Antibody edits against a bacterial ribonuclease P protein

The protein component of bacterial ribonuclease P posed a mixed chemical problem: flexible, positively charged side chains lay among exposed backbone and nonpolar patches, and an antibody Fv had to accommodate all three. All structures and effects on binding described here were computed, and none was measured in a laboratory.

Target sequence: MTCCVVLQNMLKKQYRLKNKAAFNATYRVKNSFHKEGITLFAGITKKNEDTNTLAGFVVSKKTHKRAVKRNRLKRLMREAYRLILKSNDLGNSQNYMSLIFVGGEKALDKNFTEIQNILSSLIRRL

Starting Fv: VH: EVQLVQSGAEVKKPGASVKVSCKASGYTFTDHSIHWVRQAPGQGLEWIGGIILDPFFTFYRRKFQGRVTMTADTSTSTVYMELSSLRSEDTAVYYCARVAEGTNVHDYWGQGTLVTVSS VL: DVQVTQSPSSLSASVGDRVTITCRSSESLVESSGENDLSWYLHKPGKAPQLLIYEASNRFSGVPDRFSGSGSGTDFTLTISSLQPEDFATYYCQQTRNGPPTFGQGTKVEIK

A model of the two together, with the target as the first chain:
């Protein structure tokens, strides 16, 4: 159970946005949606359906000084997004080259179900 | 009741800067983004940019990038928009507007601040 | 940027008239939820703009029943079923679907 859950519950690296230039390019598009301390930024739309949508997850030190708190929220957002990817409730999210989920102070103490519901709500706005 | 109250009218010379305030009340300040929109005389409405309060993030329309700065003071529930290197075409009424949660709809607006740029 | 274009640019009407204003978008405004990201605002000189309609057809809180919105995709309509003295104003549509929010050029509704 635990081993299989760990393997299945991680967002694969081919779906993760990593470099600073890609983050900046996503922010530059100015497509943003905010709900309950989480903001979704969407990049440009895909020209080729064969490329994977890349997702980034950000919680800044300005939001909280302790890395344990920030890393918990990042993990919850990544796992919530991974489950959404496995579902049929993707909306138009996979039409975009990139997505960034930014977590704020209000989201730090939310549980997984709340984070998942927020991400689903934001994705439906795409 | 949601209210956005803006600072008073300003007269500026070209090249100066102006800082307009927008004080929010009647809701939890950090739950909603604030956007800024202006209207020049005889013109329509033009979106300038916005500020997200939690997490903190600012974003500006390209034509204003480099001249506009948006800040906030959460202790006073106040957002500020500063526009620098003023020109005569920056003469306008400047509005702050609250963004409905989970959308980009502008549900409540400030009363407007007239900024006049003249030599 | 997404363009939204209103028609007509102005109109003259009498109290009691039915008024129709159209808004056309350069791109579809339908989001994943099926809602259309099109809003209508009323604006009088010296006053704050007022939200009338959001998501193409939903009246905002406190907006009288005489205001209604319709349309989908790229074509939208604001209707005032019986014009009142306080309705003489400029009306704006706004898209919030993609990129920076953009407004139509406005429709001025004047007393005949």
């Amino acid at each position: 159970m635990t081993c299989c859950v760990v393997l299945q519950n991680m967002l694969k690296k081919q779906y993760r946005l990593k470099n600073k230039a890609a983050f900046n390019a996503t922010y530059r598009v100015k497509n943003s949606f905010h709900k309950e301390g989480i903001t979704l930024f969407a990049g440009i739309t895909k020209k080729n359906e064969d490329t994977n949508t890349l997702a980034g997850f950000v919680v800044s030190k300005k939001t909280h000084k302790r890395a344990v708190k920030r890393n918990r929220l990042k993990r919850l957002m990544r796992e919530a997004y991974r489950l959404i990817l496995k579902s049929n409730d993707l909306g138009n999210s996979q039409n975009y080259m990139s997505l960034i989920f930014v977590g704020g102070e209000k989201a730090l103490d939310k549980n997984f179900t709340e984070i998942q519901n927020i991400l689903s709500s934001l994705i439906r706005r795409l | 009741e949601v209210q956005l109250v803006q600072s008073g009218a300003e007269v500026k010379k070209p090249g100066a800067s102006v800082k307009v305030s927008c004080k929010a009340s009647g809701y939890t300040f950090t739950d909603h983004s604030i956007h800024w929109v202006r209207q020049a005389p005889g013109q329509g409405l033009e979106w300038i940019g916005g500020i997200i309060l939690d997490p903190f993030f600012t974003f500006y329309r390209r034509k204003f990038q480099g001249r506009v700065t948006m800040t906030a003071d959460t202790s006073t529930s106040t957002v500020y928009m500063e526009l620098s290197s003023l020109r005569s075409e920056d003469t306008a009424v400047y509005y702050c507007a609250r963004v409905a949660e989970g959308t980009n709809v502008h549900d409540y607006w400030g009363q407007g601040t007239l900024v006049t740029v003249s030599s | 940027d997404v363009q939204v274009t209103q028609s007509p640019s102005s109109l003259s009407a009498s109290v009691g008239d039915r008024v129709t204003i159209t808004c056309r978008s350069s791109e579809s405004l339908v989001e994943s939820s099926g809602e259309n990201d099109l809003s209508w605002y009323l604006h009088k000189p010296g006053k704050a703009p007022q939200l009338l309609i959001y998501e193409a057809s939903n009246r905002f809180s406190g907006v009288p029943d005489r205001f209604s919105g319709s349309g989908s995709g790229t074509d939208f309509t604001l209707t005032i079923s019986s014009l009142q003295p306080e309705d003489f104003a400029t009306y704006y549509c706004q898209q919030t679907r993609n990129g920076p929010p953009t407004f139509g050029q406005g429709t001025k509704v004047e007393i005949k």

HC and LC mark the antibody's heavy and light chains, and residues without a chain label belong to the target. Numbering is sequential along each chain.

The first step put threonine in place of HC Ile52 (CDR-H2) and asparagine in place of LC Glu31 (CDR-L1). Predicted affinity increased greatly, making this the running best. HC Thr52 kept contact with His34 but not Thr39. LC Asn31 stayed against Arg125 without the former salt bridge, while LC Glu35 formed one, so the charge pairing apparently moved to another acid.

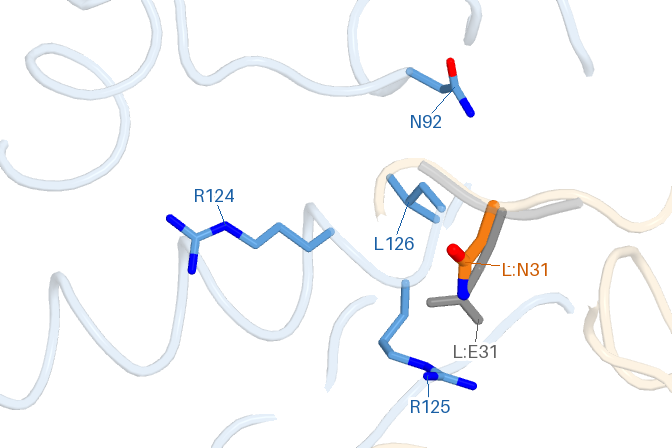
Asparagine in place of LC Glu31, with the old side chain gray, the new one orange and target Asn92, Arg124, Arg125 and Leu126 blue. Only one of the repeated predictions is pictured each time, with dashes for its possible hydrogen bonds; the text goes by what most predictions agree on, which may be fewer bonds.

Threonine in place of HC Pro55 (CDR-H2), with leucine in place of LC Asn98 (CDR-L3), came out behind in the prediction. Proline had rested against Gly37 and Val102 through Gly104, whereas threonine reached only Gly104, and neighboring HC Asp54 lost its hydrogen bond to the Glu105 backbone. Leucine could not supply the hydrogen bond to target Asn31.

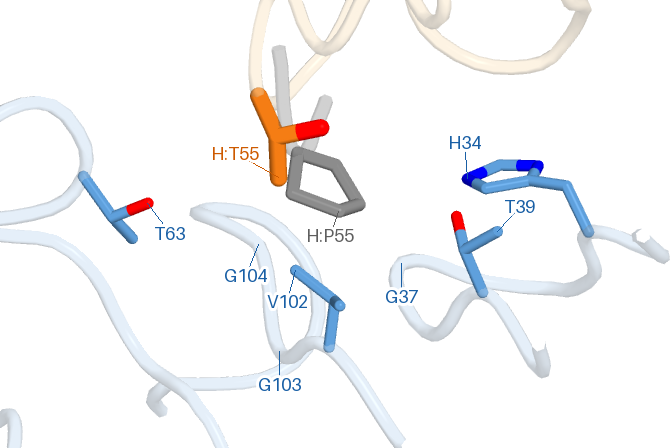
Threonine in place of HC Pro55, near target Gly37, Val102, Gly103 and Gly104.

With serine in place of HC Asp54 and lysine in place of HC Pro55, predicted affinity decreased sharply. The original pair had covered Val102 through Lys106, with aspartate hydrogen-bonding to the backbone. Neither new residue could be placed reliably, so the structural cause remained uncertain.

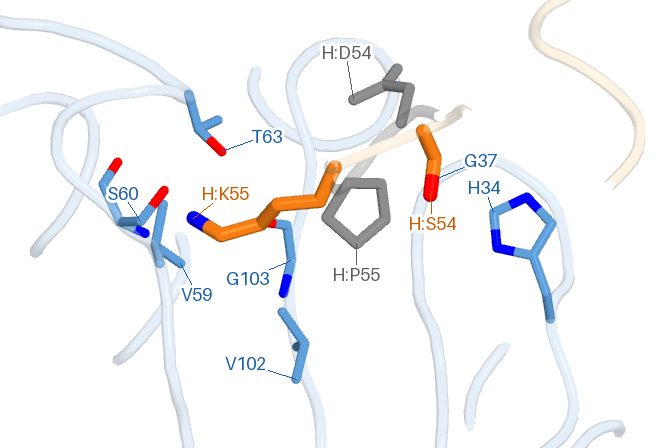
Serine and lysine in place of HC Asp54 and HC Pro55, laid onto the earlier pose near target His34, Val102 and Gly103.

Tyrosine in place of LC Asn31 and lysine in place of LC Asn58 (CDR-L2) decreased predicted affinity. Tyrosine still met Arg125, but the LC Glu35 salt bridge and hydrogen bonds from LC Ser32 to Asn92 and LC Ser33 to Arg124 disappeared, suggesting that the ring disturbed its loop. LC position 58 made no stable contact either way.

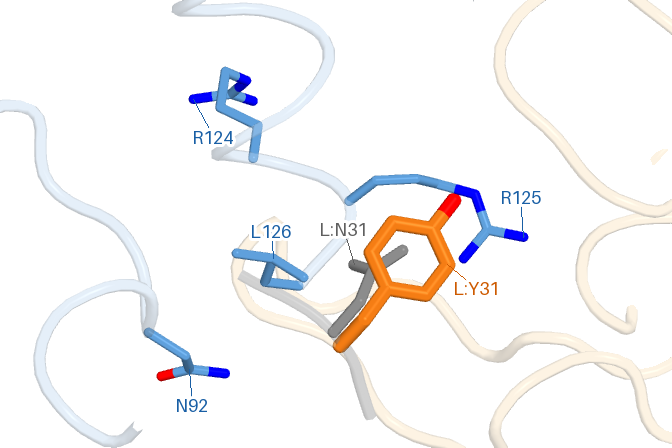
Tyrosine in place of LC Asn31, near target Asn92, Arg124 and Arg125.

Glutamate in place of LC Asn98 and leucine in place of LC Gly99 came out ahead in the prediction, and both were carried forward. Glutamate exchanged a hydrogen bond to target Asn31 for a salt bridge with Lys30. Where glycine had only grazed the surface, leucine lay against target Val5 and Asn31 and bonded backbone to backbone with Lys30. Either edit, or both, may have contributed.

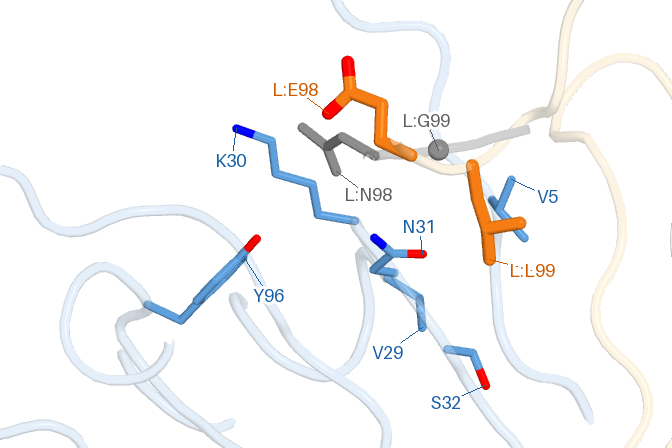
Glutamate and leucine in place of LC Asn98 and LC Gly99, near target Val5, Lys30 and Asn31.

Next came arginine in place of HC Asp31 (CDR-H1) and proline in place of HC Thr103 (CDR-H3), which fell far behind in the prediction. A salt bridge with Lys106 became a probably repulsive meeting of positive charges. Proline retained contact with Arg125, but nearby HC Glu101 lost Lys35 and Glu36.

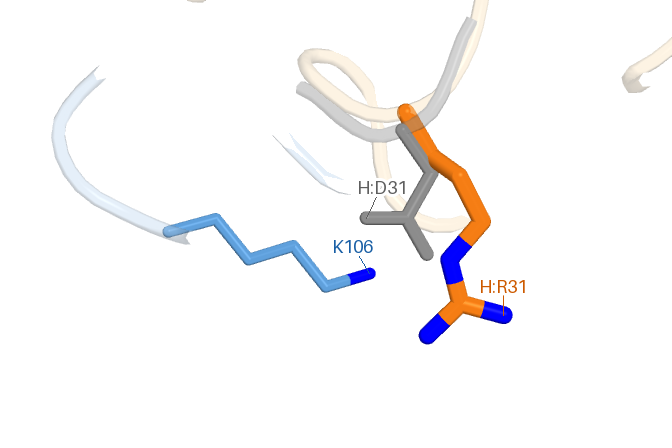
Arginine in place of HC Asp31, beside target Lys106.

Arginine in place of HC Thr52, together with tryptophan in place of HC Phe56, lowered predicted affinity. Arginine added contact with Thr39 and a hydrogen bond to target Ser32, while tryptophan found no steady partner where phenylalanine had brushed Asn9. Losses elsewhere, at Lys106, Met10 and Phe33, may have outweighed the additions.

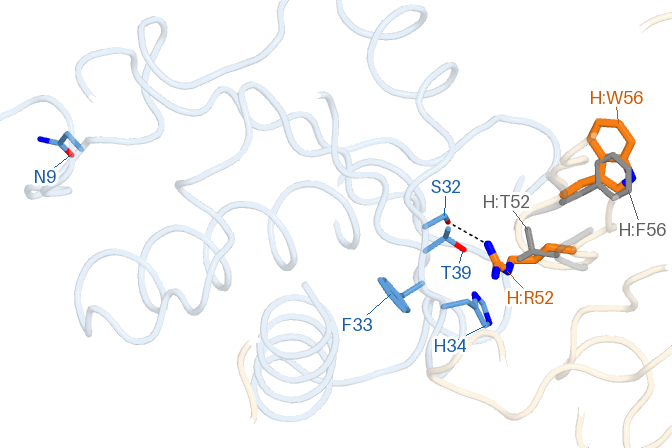
Arginine and tryptophan in place of HC Thr52 and HC Phe56, near target Asn9, Ser32, His34 and Thr39.

With aspartate in place of LC Asn31 and serine in place of LC Leu99, predicted affinity decreased. Aspartate gained a salt bridge with Arg125, and serine hydrogen-bonded to the Lys30 backbone. However, leucine's contacts with target Val5 and Asn31 were gone, and the added charge pair apparently did not compensate.

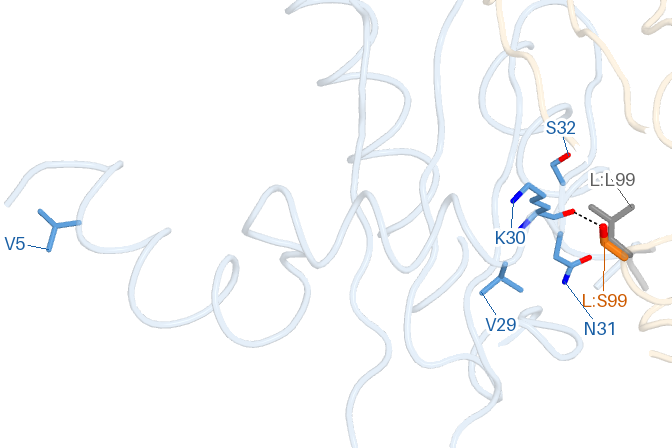
Serine in place of LC Leu99, near target Val5, Lys30 and Asn31.

Leucine in place of HC Pro55 and asparagine in place of LC Asp37 (CDR-L1) came out far behind in the prediction. Leucine lost Gly103, and HC Asp54 lost Gly104 and its bond to the Glu105 backbone, perhaps because proline's rigid ring had shaped the loop. The LC edit removed only a marginal contact with Arg125.

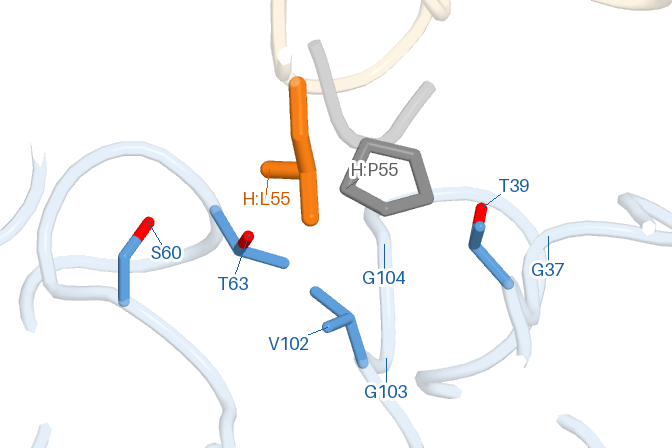
Leucine in place of HC Pro55, near target Val102, Gly103 and Gly104.

Histidine in place of HC Thr103 and threonine in place of LC Ser33 (CDR-L1) reduced predicted affinity. Histidine preserved contact with Arg125. LC Thr33 touched Arg124 without serine's hydrogen bonds to its backbone, and LC Ser32 lost its own bond there, suggesting that a branched side chain fitted poorly.

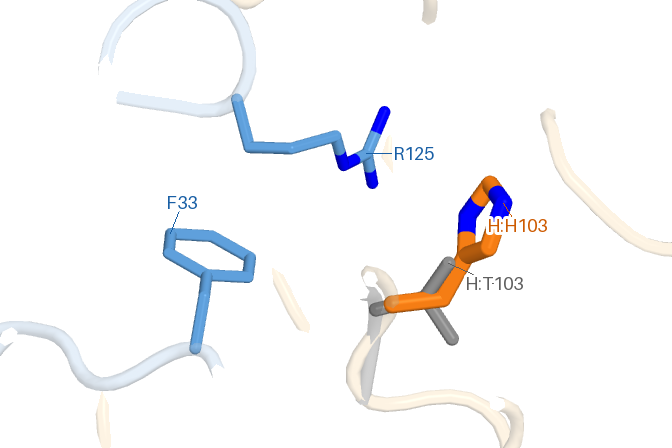
Histidine in place of HC Thr103, near target Phe33 and Arg125.

Tyrosine in place of HC Phe57 and arginine in place of HC Phe59, both in CDR-H2, left predicted affinity about unchanged, and the running best stood. Tyrosine kept Phe41 but lost Met10 and Val102. Arginine traded Val5 and Leu7 for contact with Val29 and a hydrogen bond to its backbone, so gains and losses may have balanced.

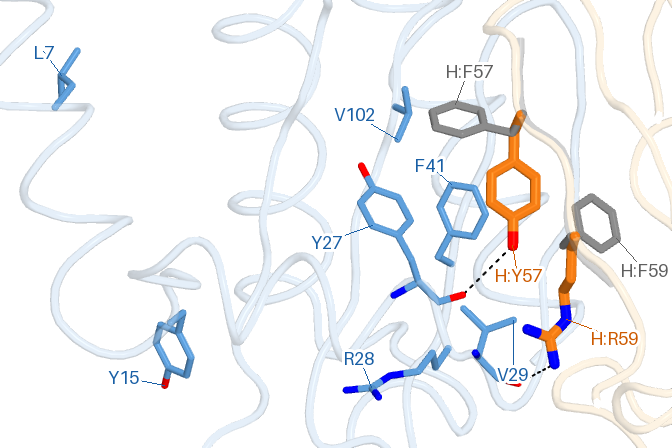
Tyrosine and arginine in place of HC Phe57 and HC Phe59, near target Leu7, Val29, Phe41 and Val102.

Glutamate in place of HC Asp54, with arginine in place of HC Phe57, came out behind in the prediction. The longer acid kept the backbone hydrogen bonds but brought its charge close to Glu105. Arginine lost Met10 and set a charged residue against nonpolar Phe41 and Val102. Both were plausible costs.

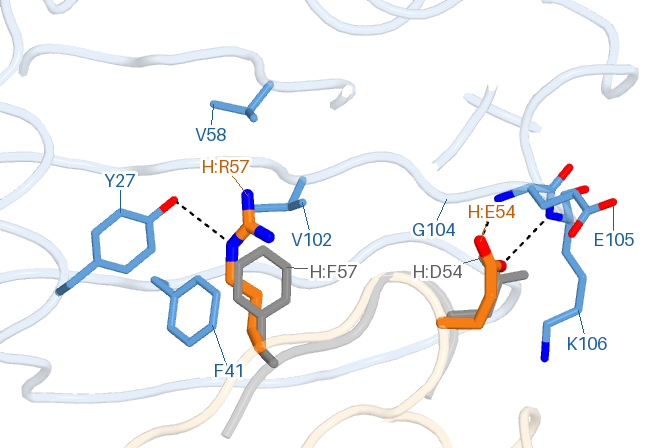
Glutamate and arginine in place of HC Asp54 and HC Phe57, near target Phe41, Val102, Glu105 and Lys106.

When leucine in place of HC Pro55 was combined with leucine in place of LC Glu98, predicted affinity decreased greatly. The Lys30 salt bridge vanished, the Gly103 contact was lost, and HC Asp54 again released the Glu105 backbone, consistent with a structural role for proline.

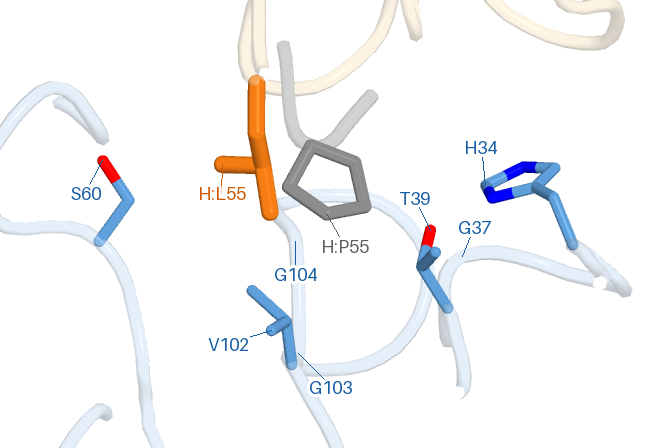
Leucine in place of HC Pro55, near target His34, Val102 and Gly104.

Threonine in place of HC Gly102 (CDR-H3) and tyrosine in place of LC Ser33 fell far behind in the prediction. Threonine retained glycine's backbone bonds to His34 and Arg125 and reached Ser121, but HC Thr103 and HC Asn104 lost contacts. Tyrosine bonded to the side chain of Arg124 instead of its backbone. Both sites may have had little room for bulk.

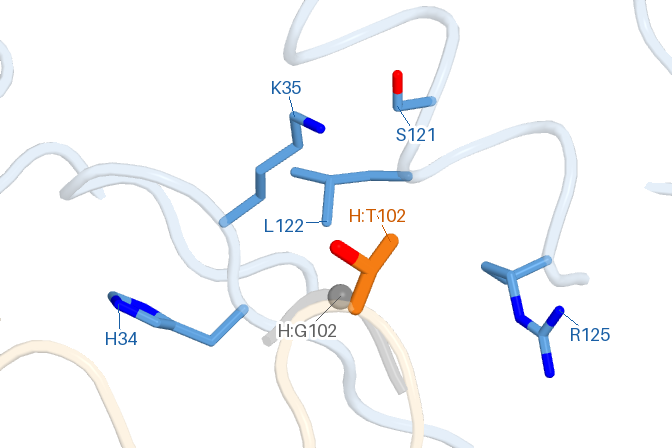
Threonine in place of HC Gly102, near target His34, Ser121 and Arg125.

With methionine in place of HC Ser33 (CDR-H1) and isoleucine in place of HC Phe57, predicted affinity increased, giving a new running best. Serine had scarcely reached His34, whereas methionine lay against both Phe33 and His34. Isoleucine lost Met10 but held Phe41 and Val102, and HC Phe59 also met Phe41. Better nonpolar coverage was a likely explanation, though neither edit was tested alone.

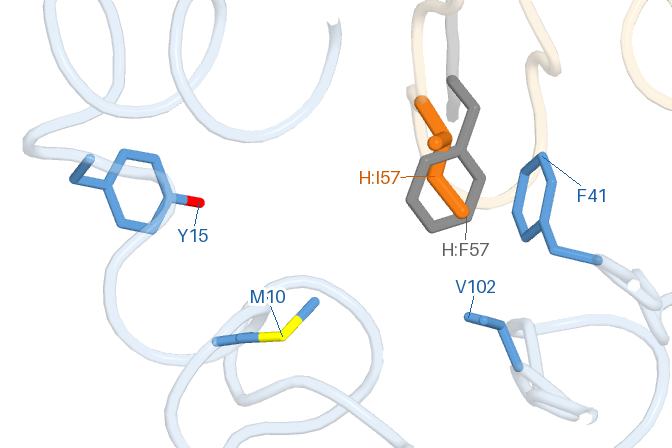
Isoleucine in place of HC Phe57, near target Met10, Phe41 and Val102.

Leucine in place of LC Glu98 and tryptophan in place of LC Leu99 decreased predicted affinity steeply. Leucine found no stable partner, and tryptophan still touched target Lys30 and Asn31 but lacked the backbone hydrogen bond. Nonpolar bulk apparently could not replace that bond and the salt bridge.

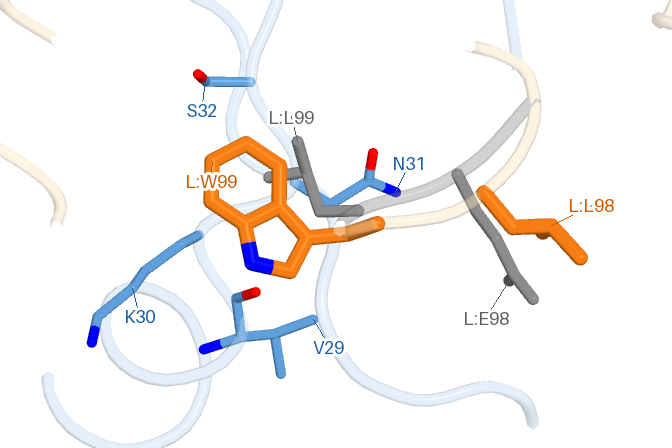
Leucine and tryptophan in place of LC Glu98 and LC Leu99, near target Lys30 and Asn31.

Asparagine in place of LC Glu98 and glycine in place of LC Leu99, restoring the starting residues, came out far behind in the prediction. Both hydrogen-bonded to target Asn31, but their Lys30 interactions disappeared, the pose shifted, and LC Arg97 lost its bonds to target Asn31 and Leu126. This suggested that the glutamate and leucine together had anchored CDR-L3.

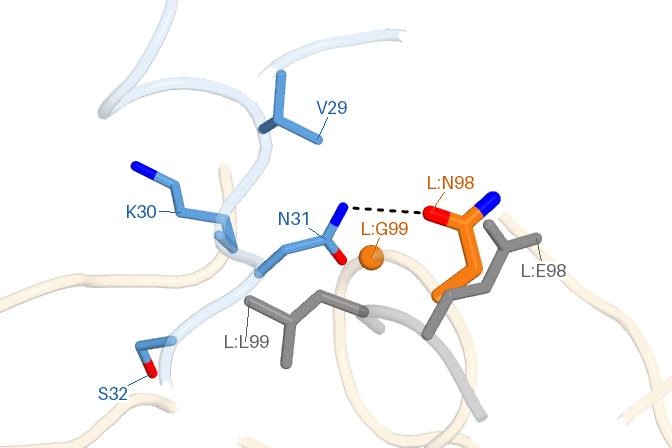
Asparagine and glycine in place of LC Glu98 and LC Leu99, near target Lys30 and Asn31.

The overall best carried HC Met33, HC Thr52, HC Ile57, LC Asn31, LC Glu98 and LC Leu99. It came out far ahead of the start in the prediction, with a confidently modelled interface.

Final Fv: VH: EVQLVQSGAEVKKPGASVKVSCKASGYTFTDHMIHWVRQAPGQGLEWIGGITLDPFITFYRRKFQGRVTMTADTSTSTVYMELSSLRSEDTAVYYCARVAEGTNVHDYWGQGTLVTVSS VL: DVQVTQSPSSLSASVGDRVTITCRSSESLVNSSGENDLSWYLHKPGKAPQLLIYEASNRFSGVPDRFSGSGSGTDFTLTISSLQPEDFATYYCQQTRELPPTFGQGTKVEIK

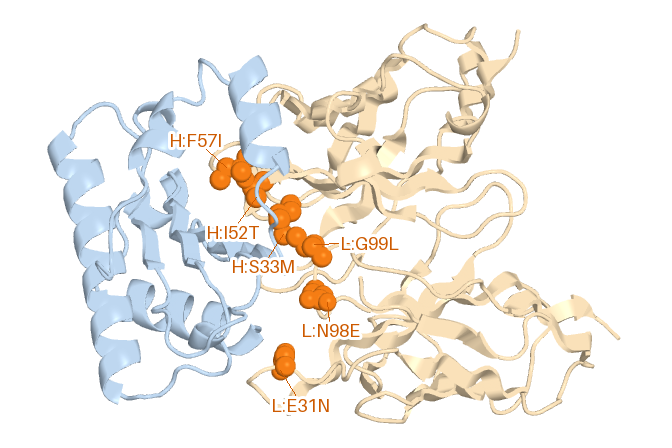
The final complex, with the target pale blue, the binder pale orange and side chains differing from the start as orange spheres.

Because edits came in pairs, preferences at single positions remained inferences. The predictions favored acids facing the target's basic residues: HC Asp31 at Lys106, LC Glu98 at Lys30, and LC Glu35 and LC Glu55 at Arg125, where neutral LC Asn31 sufficed alongside them. They favored medium-sized nonpolar side chains at HC position 33 against Phe33 and His34, at HC position 57 against Phe41 and Val102, and at LC position 99 against target Lys30 and Asn31. Exposed target backbone was best met by compact residues: HC Asp54 supported by HC Pro55, HC Gly102, LC Ser32 and LC Ser33. The predictions argued against replacing that proline, crowding those backbone contacts, bringing like charges together, or giving up the Lys30 interactions for nonpolar bulk.